Mutations in a nanobody against a pomegranate DUF4219 domain-containing protein

The binder covers a largely hydrophobic, helical surface of a DUF4219 domain-containing protein from Punica granatum, together with an adjoining loop and part of the N-terminal segment. The binder is a 121-residue nanobody. All structures and effects on binding here are computed estimates, not measurements.

Target sequence: MEAGSSSFPSMAPPMFDGENYQAWVVKMIAYMEGCDLWEVLENDYEVAPLHENPTMNQIKYYKEMTTRKAKVKSCLFATVSPTIFTRIMRYGSAKAIWDFLKSEYEID

Starting binder sequence: QVQLQESGGGLVQPGGSLRLSCAASGRGADSNVMSWFRQAPGKEREFVAVALKIFGIKFYADSVQGRFTVSRDDAKNTVYLQMNSLKPEDTAVYYCAIWGDSPGYYAEWYWGQGTQVTVSA

Structure prediction before any mutation:
């Protein structure tokens, strides 16, 4: 058991097997809002590279914001079935994965 | 950049066990996603198992569920695959793959050279 991160709630994220996208997407948005991670997808913010000679606050902010992006991507990998995992592993961002899931499953 | 070294493959009889290891080194070796794939002769590479750092989540292809266990030692940037109750259909080259953190539209995955697992009587 990995030592828990206090940035994730104790509830398990909603799993997605390719069925009932509409129910899943509502639950996943609520889950990410509860983790304070929804803005990664909602705003699709960019994290500018650190400048030469950054301050400690600039380093802390950069690390925090890039970590939040990585957490959302990892969460999406964690919530999909193995079949869907192999289809989404080619995408490099949480937003690309999110948009793919919408385009492939929203109508179903 | 990331370098991956698999080990632990070999020849084993049906019902036997093997433990594969994949040590990652270099920049990006501390990946959040470490996984195993396999490729049998004449077939496409297929997913076997993945170990995520987040929540300690692990999942498996249906064909290996209950027989294989993936684990990771993050202090050593190493992912393991314990393979029990091996069957002839498990014969393949096994590859570790780790996810690279890249800003591009497509992800960069780094792949090991593979280790041969052969299950035969």
């Amino acid at each position: 058991m990995e030592a828990g991160s206090s940035s994730f709630p104790s509830m398990a994220p909603p799993m997605f097997d390719g069925e009932n996208y509409q129910a899943w997407v509502v639950k996943m948005i609520a889950y990410m809002e509860g983790c304070d991670l929804w803005e990664v997808l909602e705003n699709d913010y960019e994290v500018a590279p650190l400048h030469e000679n950054p301050t400690m606050n600039q380093i802390k902010y950069y690390k925090e914001m890039t970590t939040r992006k990585a957490k959302v991507k990892s969460c999406l990998f964690a919530t999909v079935s193995p079949t869907i995992f192999t289809r989404i592993m080619r995408y490099g961002s949480a937003k690309a994965i999110w948009d793919f899931l919408k385009s492939e499953y929203e109508i179903d | 950049q990331v370098q991956l070294q698999e080990s632990g493959g070999g020849l084993v009889q049906p019902g036997g066990s093997l433990r594969l290891s994949c040590a990652a080194s270099g920049r990006g070796a501390d990946s959040n996603v470490m996984s195993w794939f396999r490729q049998a002769p004449g077939k496409e590479r297929e997913f076997v198992a993945v170990a995520l750092k987040i929540f300690g989540i692990k999942f498996y292809a249906d064909s290996v569920q209950g027989r294989f266990t993936v684990s990771r030692d993050d202090a050593k940037n190493t992912v393991y695959l314990q393979m029990n109750s091996l069957k002839p259909e498990d014969t393949a080259v096994y590859y570790c793959a780790i996810w690279g953190d890249s800003p591009g539209y497509y992800a960069e995955w780094y792949w090991g050279q593979g280790t041969q697992v052969t299950v035969s009587a």

Residues are numbered sequentially along each chain, not by an antibody scheme. Initially, the binder's CDR2 and neighbouring residues cover target Phe77, Ala78, Pro82 and Phe85, while CDR3 reaches target Met89 and the loop from Arg90 to Gly92. All mutations are in the binder. Each design is made from, and compared with, the best so far, called the working design.

(1) Leu52Phe+Tyr105Phe is predicted to bind much more weakly than the working design. In CDR2, Leu52 rests against target Phe77 and Ala78; in CDR3, Tyr105 lies against target Tyr91 and Ala96. The variant cannot be placed reliably on the target. A ring at 52 may crowd the helix, but its effect cannot be separated from the loss of the hydroxyl at 105. Neither mutation is kept.

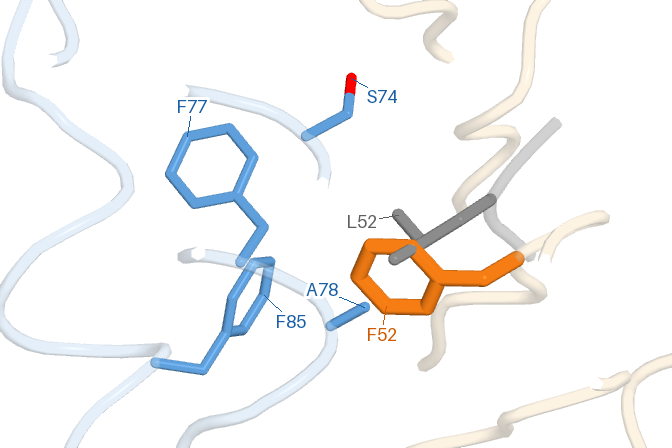
Leu52Phe beside target Ser74, Phe77, Ala78 and Phe85, with the old side chain gray, the new one orange and target residues blue. Dashes in these pictures mark polar contacts in a single prediction; the text counts only contacts that most of the models share.

(2) As a result of Tyr106Ile, predicted affinity decreases sharply. This CDR3 tyrosine only grazes target Arg90, Tyr91 and Gly92, yet the variant has no dependable binding geometry. Such light contact does not explain the loss; the ring may help shape CDR3. Tyr106 stays.

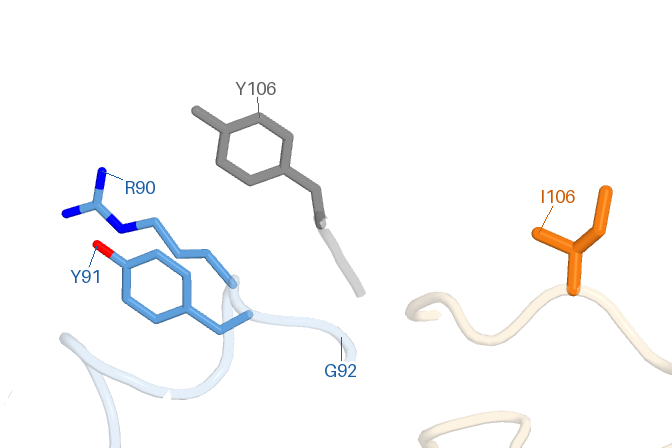
Tyr106Ile, overlaid on the earlier pose, with target Arg90, Tyr91 and Gly92.

(3) Given Lys53Thr+Phe59Val, the model expects greatly diminished binding. Both positions are in CDR2: Lys53 brushes target Glu2, and Phe59 presses against target Pro82 and Phe85. The variant's placement is uncertain. Valine may leave that hydrophobic patch poorly covered, although the lost charge could also contribute. The pair is discarded.

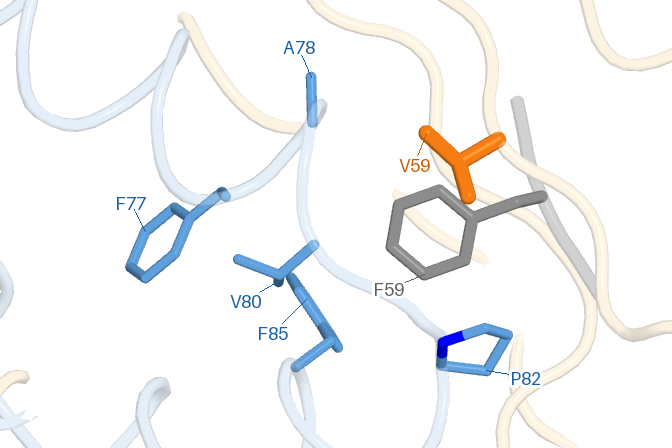
Phe59Val with target Phe77, Ala78, Val80, Pro82 and Phe85.

(4) Ser102Asp+Tyr105Ser is a large predicted regression from the working design. Ser102, in CDR3, lies at the fringe of target Lys73 and Gly92, while Tyr105 covers target Tyr91 and Ala96. The pair adds a charge and removes a ring, and no credible complex emerges to show which matters. Both are dropped.

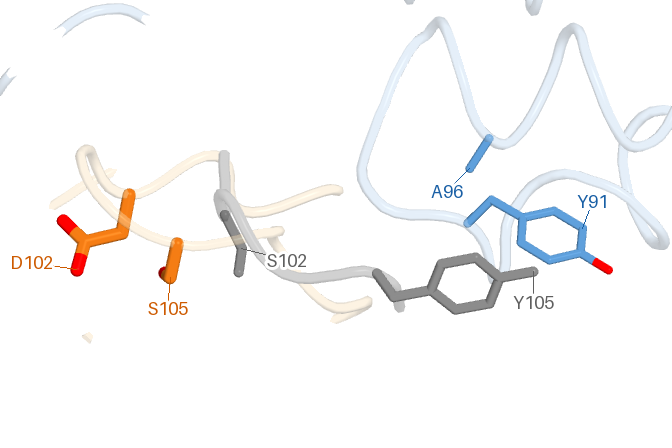
Ser102Asp+Tyr105Ser, overlaid on the earlier pose, with target Tyr91 and Ala96.

(5) If the binder takes on Tyr105Glu, its predicted engagement with the target is severely impaired. Besides its ring contacts, Tyr105 forms a backbone hydrogen bond with target Gly92. Glutamate could in principle retain that bond, but the variant finds no reliable position. This particular interface may depend on the ring for support, so tyrosine is retained.

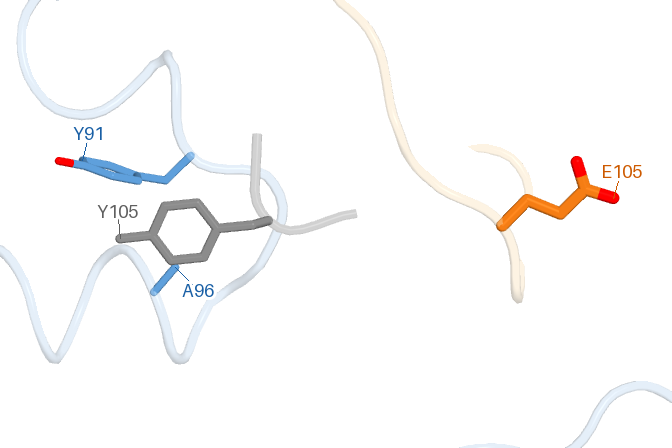
Tyr105Glu, overlaid on the earlier pose, with target Tyr91 and Ala96.

(6) In this binder, Asp101Lys greatly reduces predicted binding. Asp101, in CDR3, makes only glancing contact with target Lys73. Reversing its charge could turn attraction into repulsion, although the variant's geometry is too uncertain to confirm this. Asp101 stays.

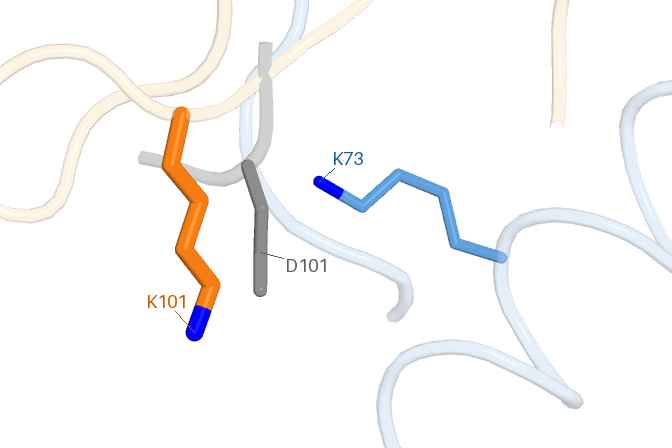
Asp101Lys, overlaid on the earlier pose, with target Lys73.

(7) The Ser102Ile variant is expected to bind far more weakly. Serine's marginal contacts with target Lys73 and Gly92 offer little explanation, and the variant has no settled placement. Since the design carrying aspartate here also fares badly, this part of CDR3 may prefer a small, neutral residue. The mutation is discarded.

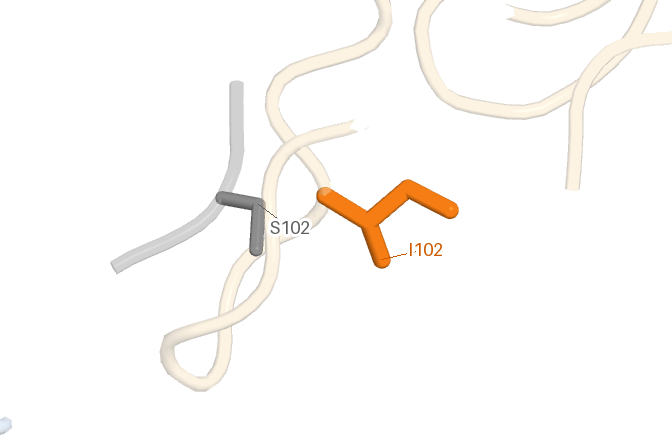
Ser102Ile, overlaid on the earlier pose, with no target residue near enough to be drawn.

(8) With Ile54Thr+Tyr106Asn, predicted affinity falls steeply. Ile54, in CDR2, fits against target Phe8 and Ser74, and Tyr106 skirts the target loop. Both replacements are smaller and more polar, and the complex becomes ill defined. Lost hydrophobic surface is a plausible cause at either site. Neither is kept.

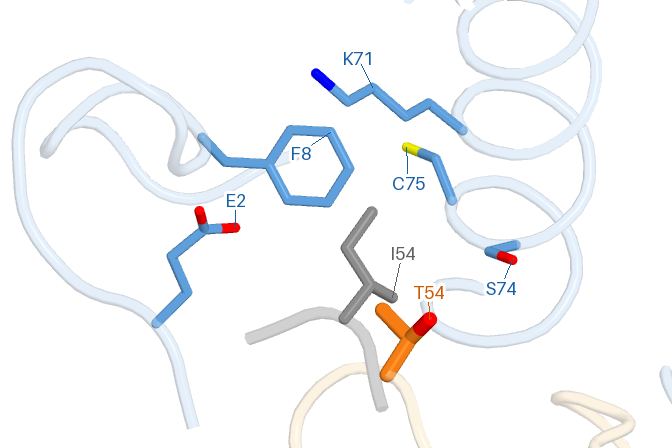
Ile54Thr with target Glu2, Phe8, Lys71, Ser74 and Cys75.

(9) Given Asn32Asp+Val33Ile, the model expects much diminished binding. In CDR1, Asn32 lightly touches target Ala70 and Ser74, while Val33 meets target Phe77 and Phe85. Aspartate gives up an amide donor for a charge, and isoleucine adds bulk. With no trustworthy complex, their effects cannot be distinguished, and the pair is dropped.

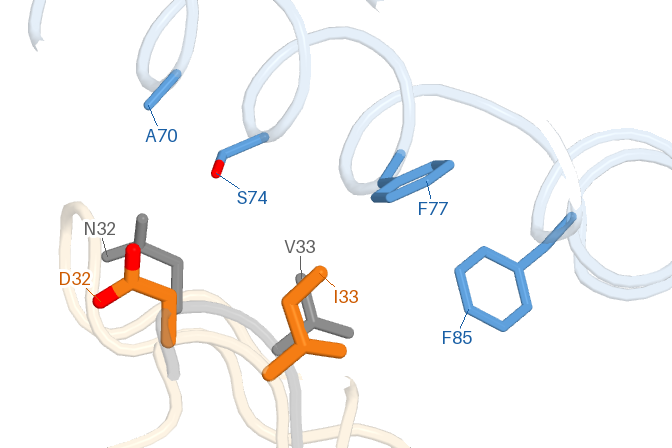
Asn32Asp+Val33Ile with target Ala70, Ser74, Phe77 and Phe85.

(10) Ala107Ile marks a large predicted step back. Ala107, in CDR3, sits against target Arg90 and Tyr91 and forms a backbone hydrogen bond with Arg90. The variant cannot be positioned with confidence, perhaps because a branched side chain obstructs this close approach of the backbones. Alanine stays.

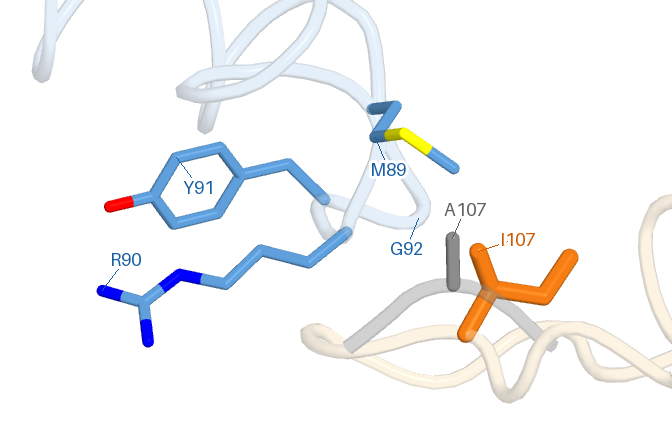
Ala107Ile with target Met89, Arg90, Tyr91 and Gly92.

(11) If the binder takes on Tyr106Gly, its predicted engagement is badly impaired. Glycine removes the side chain that skims target Arg90 to Gly92, and no reliable arrangement remains. Added flexibility could unsettle the backbone hydrogen bonds made by the flanking binder residues, 105 and 107. The mutation is not kept.

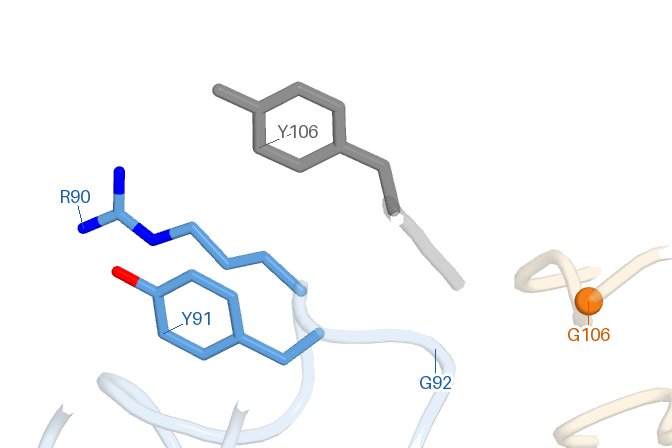
Tyr106Gly, overlaid on the earlier pose, with target Arg90, Tyr91 and Gly92.

(12) Tyr106Thr strongly reduces predicted binding. Threonine offers a hydroxyl beside the target loop but no ring, and the variant's position is again unresolved. With isoleucine and glycine, this suggests a need for tyrosine's shape that its faint contacts conceal. The starting sequence remains the working design.

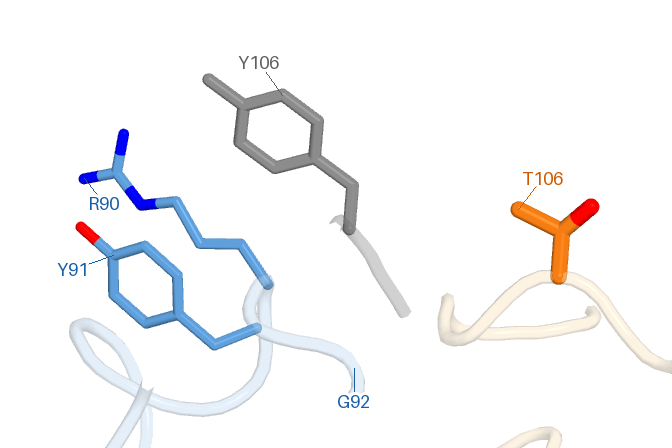
Tyr106Thr, overlaid on the earlier pose, with target Arg90, Tyr91 and Gly92.

(13) The Trp109Phe variant is predicted to bind more tightly. Trp109, in CDR3, contacts target Phe85 and Met89 and hydrogen-bonds to the Met89 backbone; phenylalanine keeps only the nonpolar contact with Met89. Elsewhere, binder Asn32 gains a hydrogen bond to target Ser74, Leu52 trades target Ala78 for Ser74, and Ile54 reaches target Ala70. Binder Val33 draws away from target Phe77 and Phe85. The smaller ring appears to let the binder reseat along the helix. This becomes the working design.

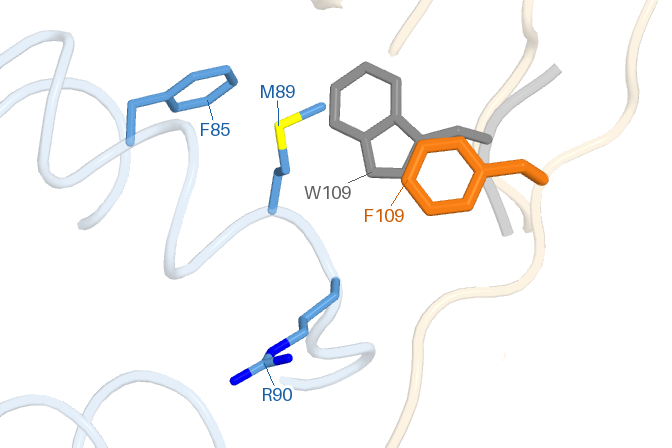
Trp109Phe with target Phe85, Met89 and Arg90.

(14) As a result of Tyr106Glu, predicted affinity decreases. In the working design, Tyr106 now rests against target Tyr91, whereas glutamate only grazes Arg90, Tyr91 and Gly92. The nearby arginine apparently does not compensate for the missing ring, consistent with the other substitutions here. Tyr106 stays.

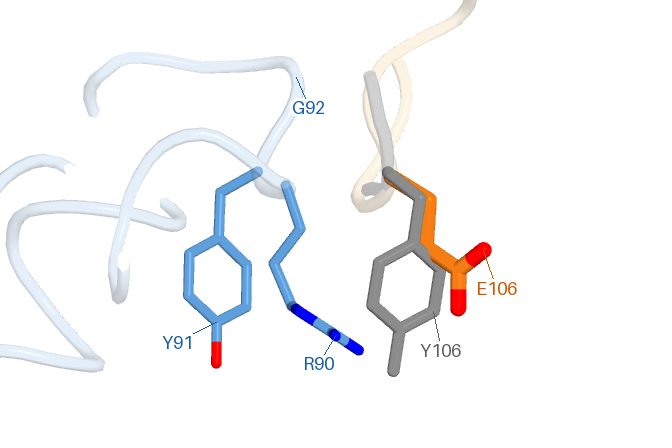
Tyr106Glu with target Arg90, Tyr91 and Gly92.

(15) Given Tyr105Glu, now alongside Phe109, the model expects essentially unaltered binding. Glutamate loses the contacts with target Tyr91 and Ala96 but keeps the backbone hydrogen bond to Gly92. Binder Tyr106 and Phe109 gain contact with target Arg90, while binder Trp99 loses target Phe77. The contrast with design 5 suggests that the reseated interface depends less on this ring. Offering no gain, the mutation is not adopted.

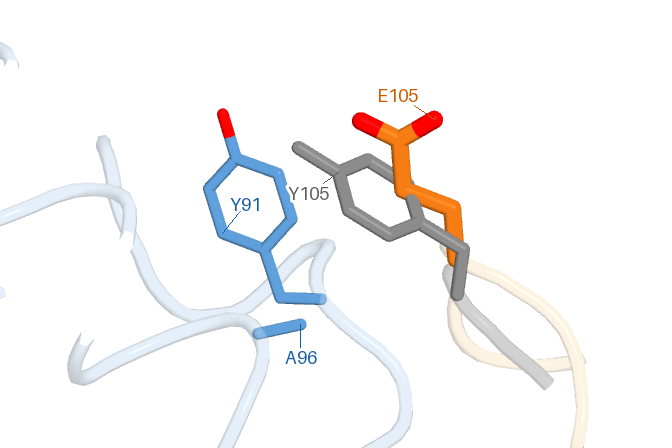
Tyr105Glu with target Tyr91 and Ala96.

(16) Leu52Ile+Pro103Ser is a predicted improvement on the working design. Ile52 keeps leucine's contact with target Phe77 but not with Ser74. In CDR3, Pro103 has no steady target contact, whereas serine brushes target Lys69, Gly92 and Ser93, and neighbouring binder Gly104 gains a backbone hydrogen bond to Ser93. Removing proline may free CDR3 to follow the target loop further, although neither mutation is tested alone. Both are carried forward.

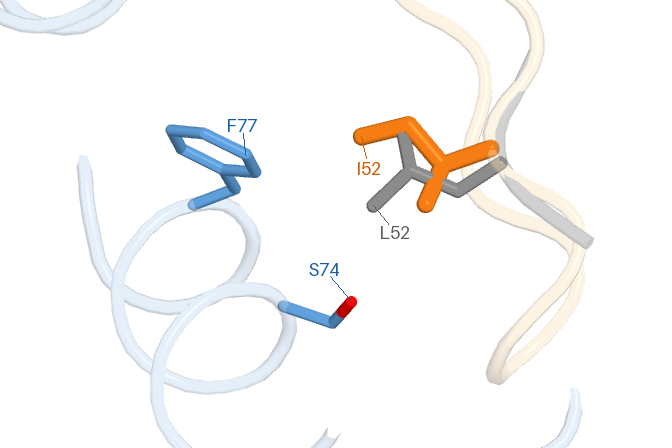
Leu52Ile with target Ser74 and Phe77.

(17) If the binder takes on Val33Ile, its predicted engagement is enhanced. Valine now scarcely reaches target Phe77, whereas isoleucine sits against it, and binder Phe55 gains contact with target Lys71. The extra carbon plausibly fills space opened by the reseating. The loss in design 9 could therefore reflect Asn32Asp or the earlier geometry. The mutation is kept.

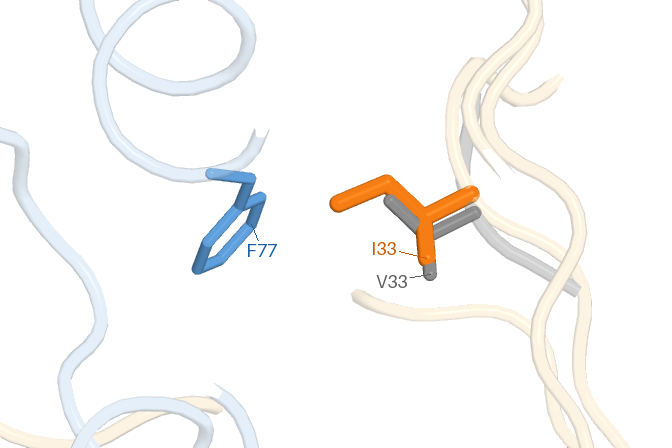
Val33Ile with target Phe77.

The best design overall carries Val33Ile+Leu52Ile+Pro103Ser+Trp109Phe. It is predicted to bind far better than the starting design, with a confidently modelled interface.

Final binder sequence: QVQLQESGGGLVQPGGSLRLSCAASGRGADSNIMSWFRQAPGKEREFVAVAIKIFGIKFYADSVQGRFTVSRDDAKNTVYLQMNSLKPEDTAVYYCAIWGDSSGYYAEFYWGQGTQVTVSA

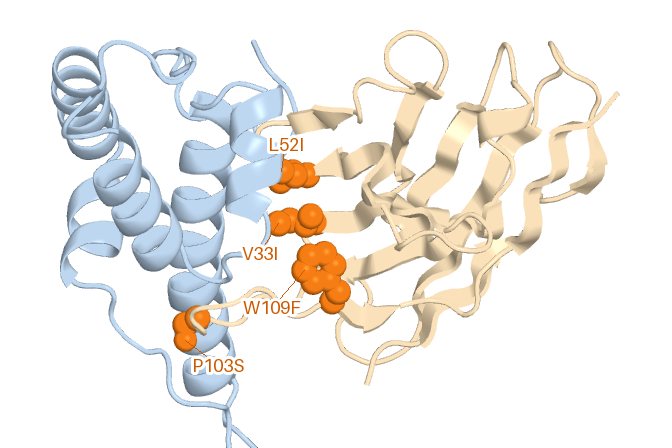
The final complex, with the target pale blue, the binder pale orange and side chains that differ from the start as orange spheres.

For this target, the predictions favor hydrophobic cover of Phe77, Phe85 and Met89. Binder Ile33, Ile52, Ile57, Phe59 and Trp99 surround target Phe77, while binder Phe37, Phe47, Val50, Phe59 and Trp99 share the patch around target Phe85 and Met89. Toward the other end of the site, binder Ile54 and Phe55 meet target Lys71 and Ser74, and the amide of Asn32 hydrogen-bonds to Ser74. At binder position 109, phenylalanine is preferred to tryptophan, even at the cost of a hydrogen bond.

Along the target loop, the predictions favor backbone pairing of binder Gly104, Tyr105 and Ala107 with target Ser93, Gly92 and Arg90, respectively. This goes with small residues at binder positions 102, 103 and 107 and tyrosine at 106; the ring at 105 appears dispensable once Phe109 is present. The changes to avoid are replacing Tyr106, placing isoleucine at 102 or 107, and reversing the charge of Asp101. The last two cautions rest on the starting interface alone, and the evidence against a ring at 52, aspartate at 32 or smaller residues at 53, 54 and 59 comes only from paired mutations.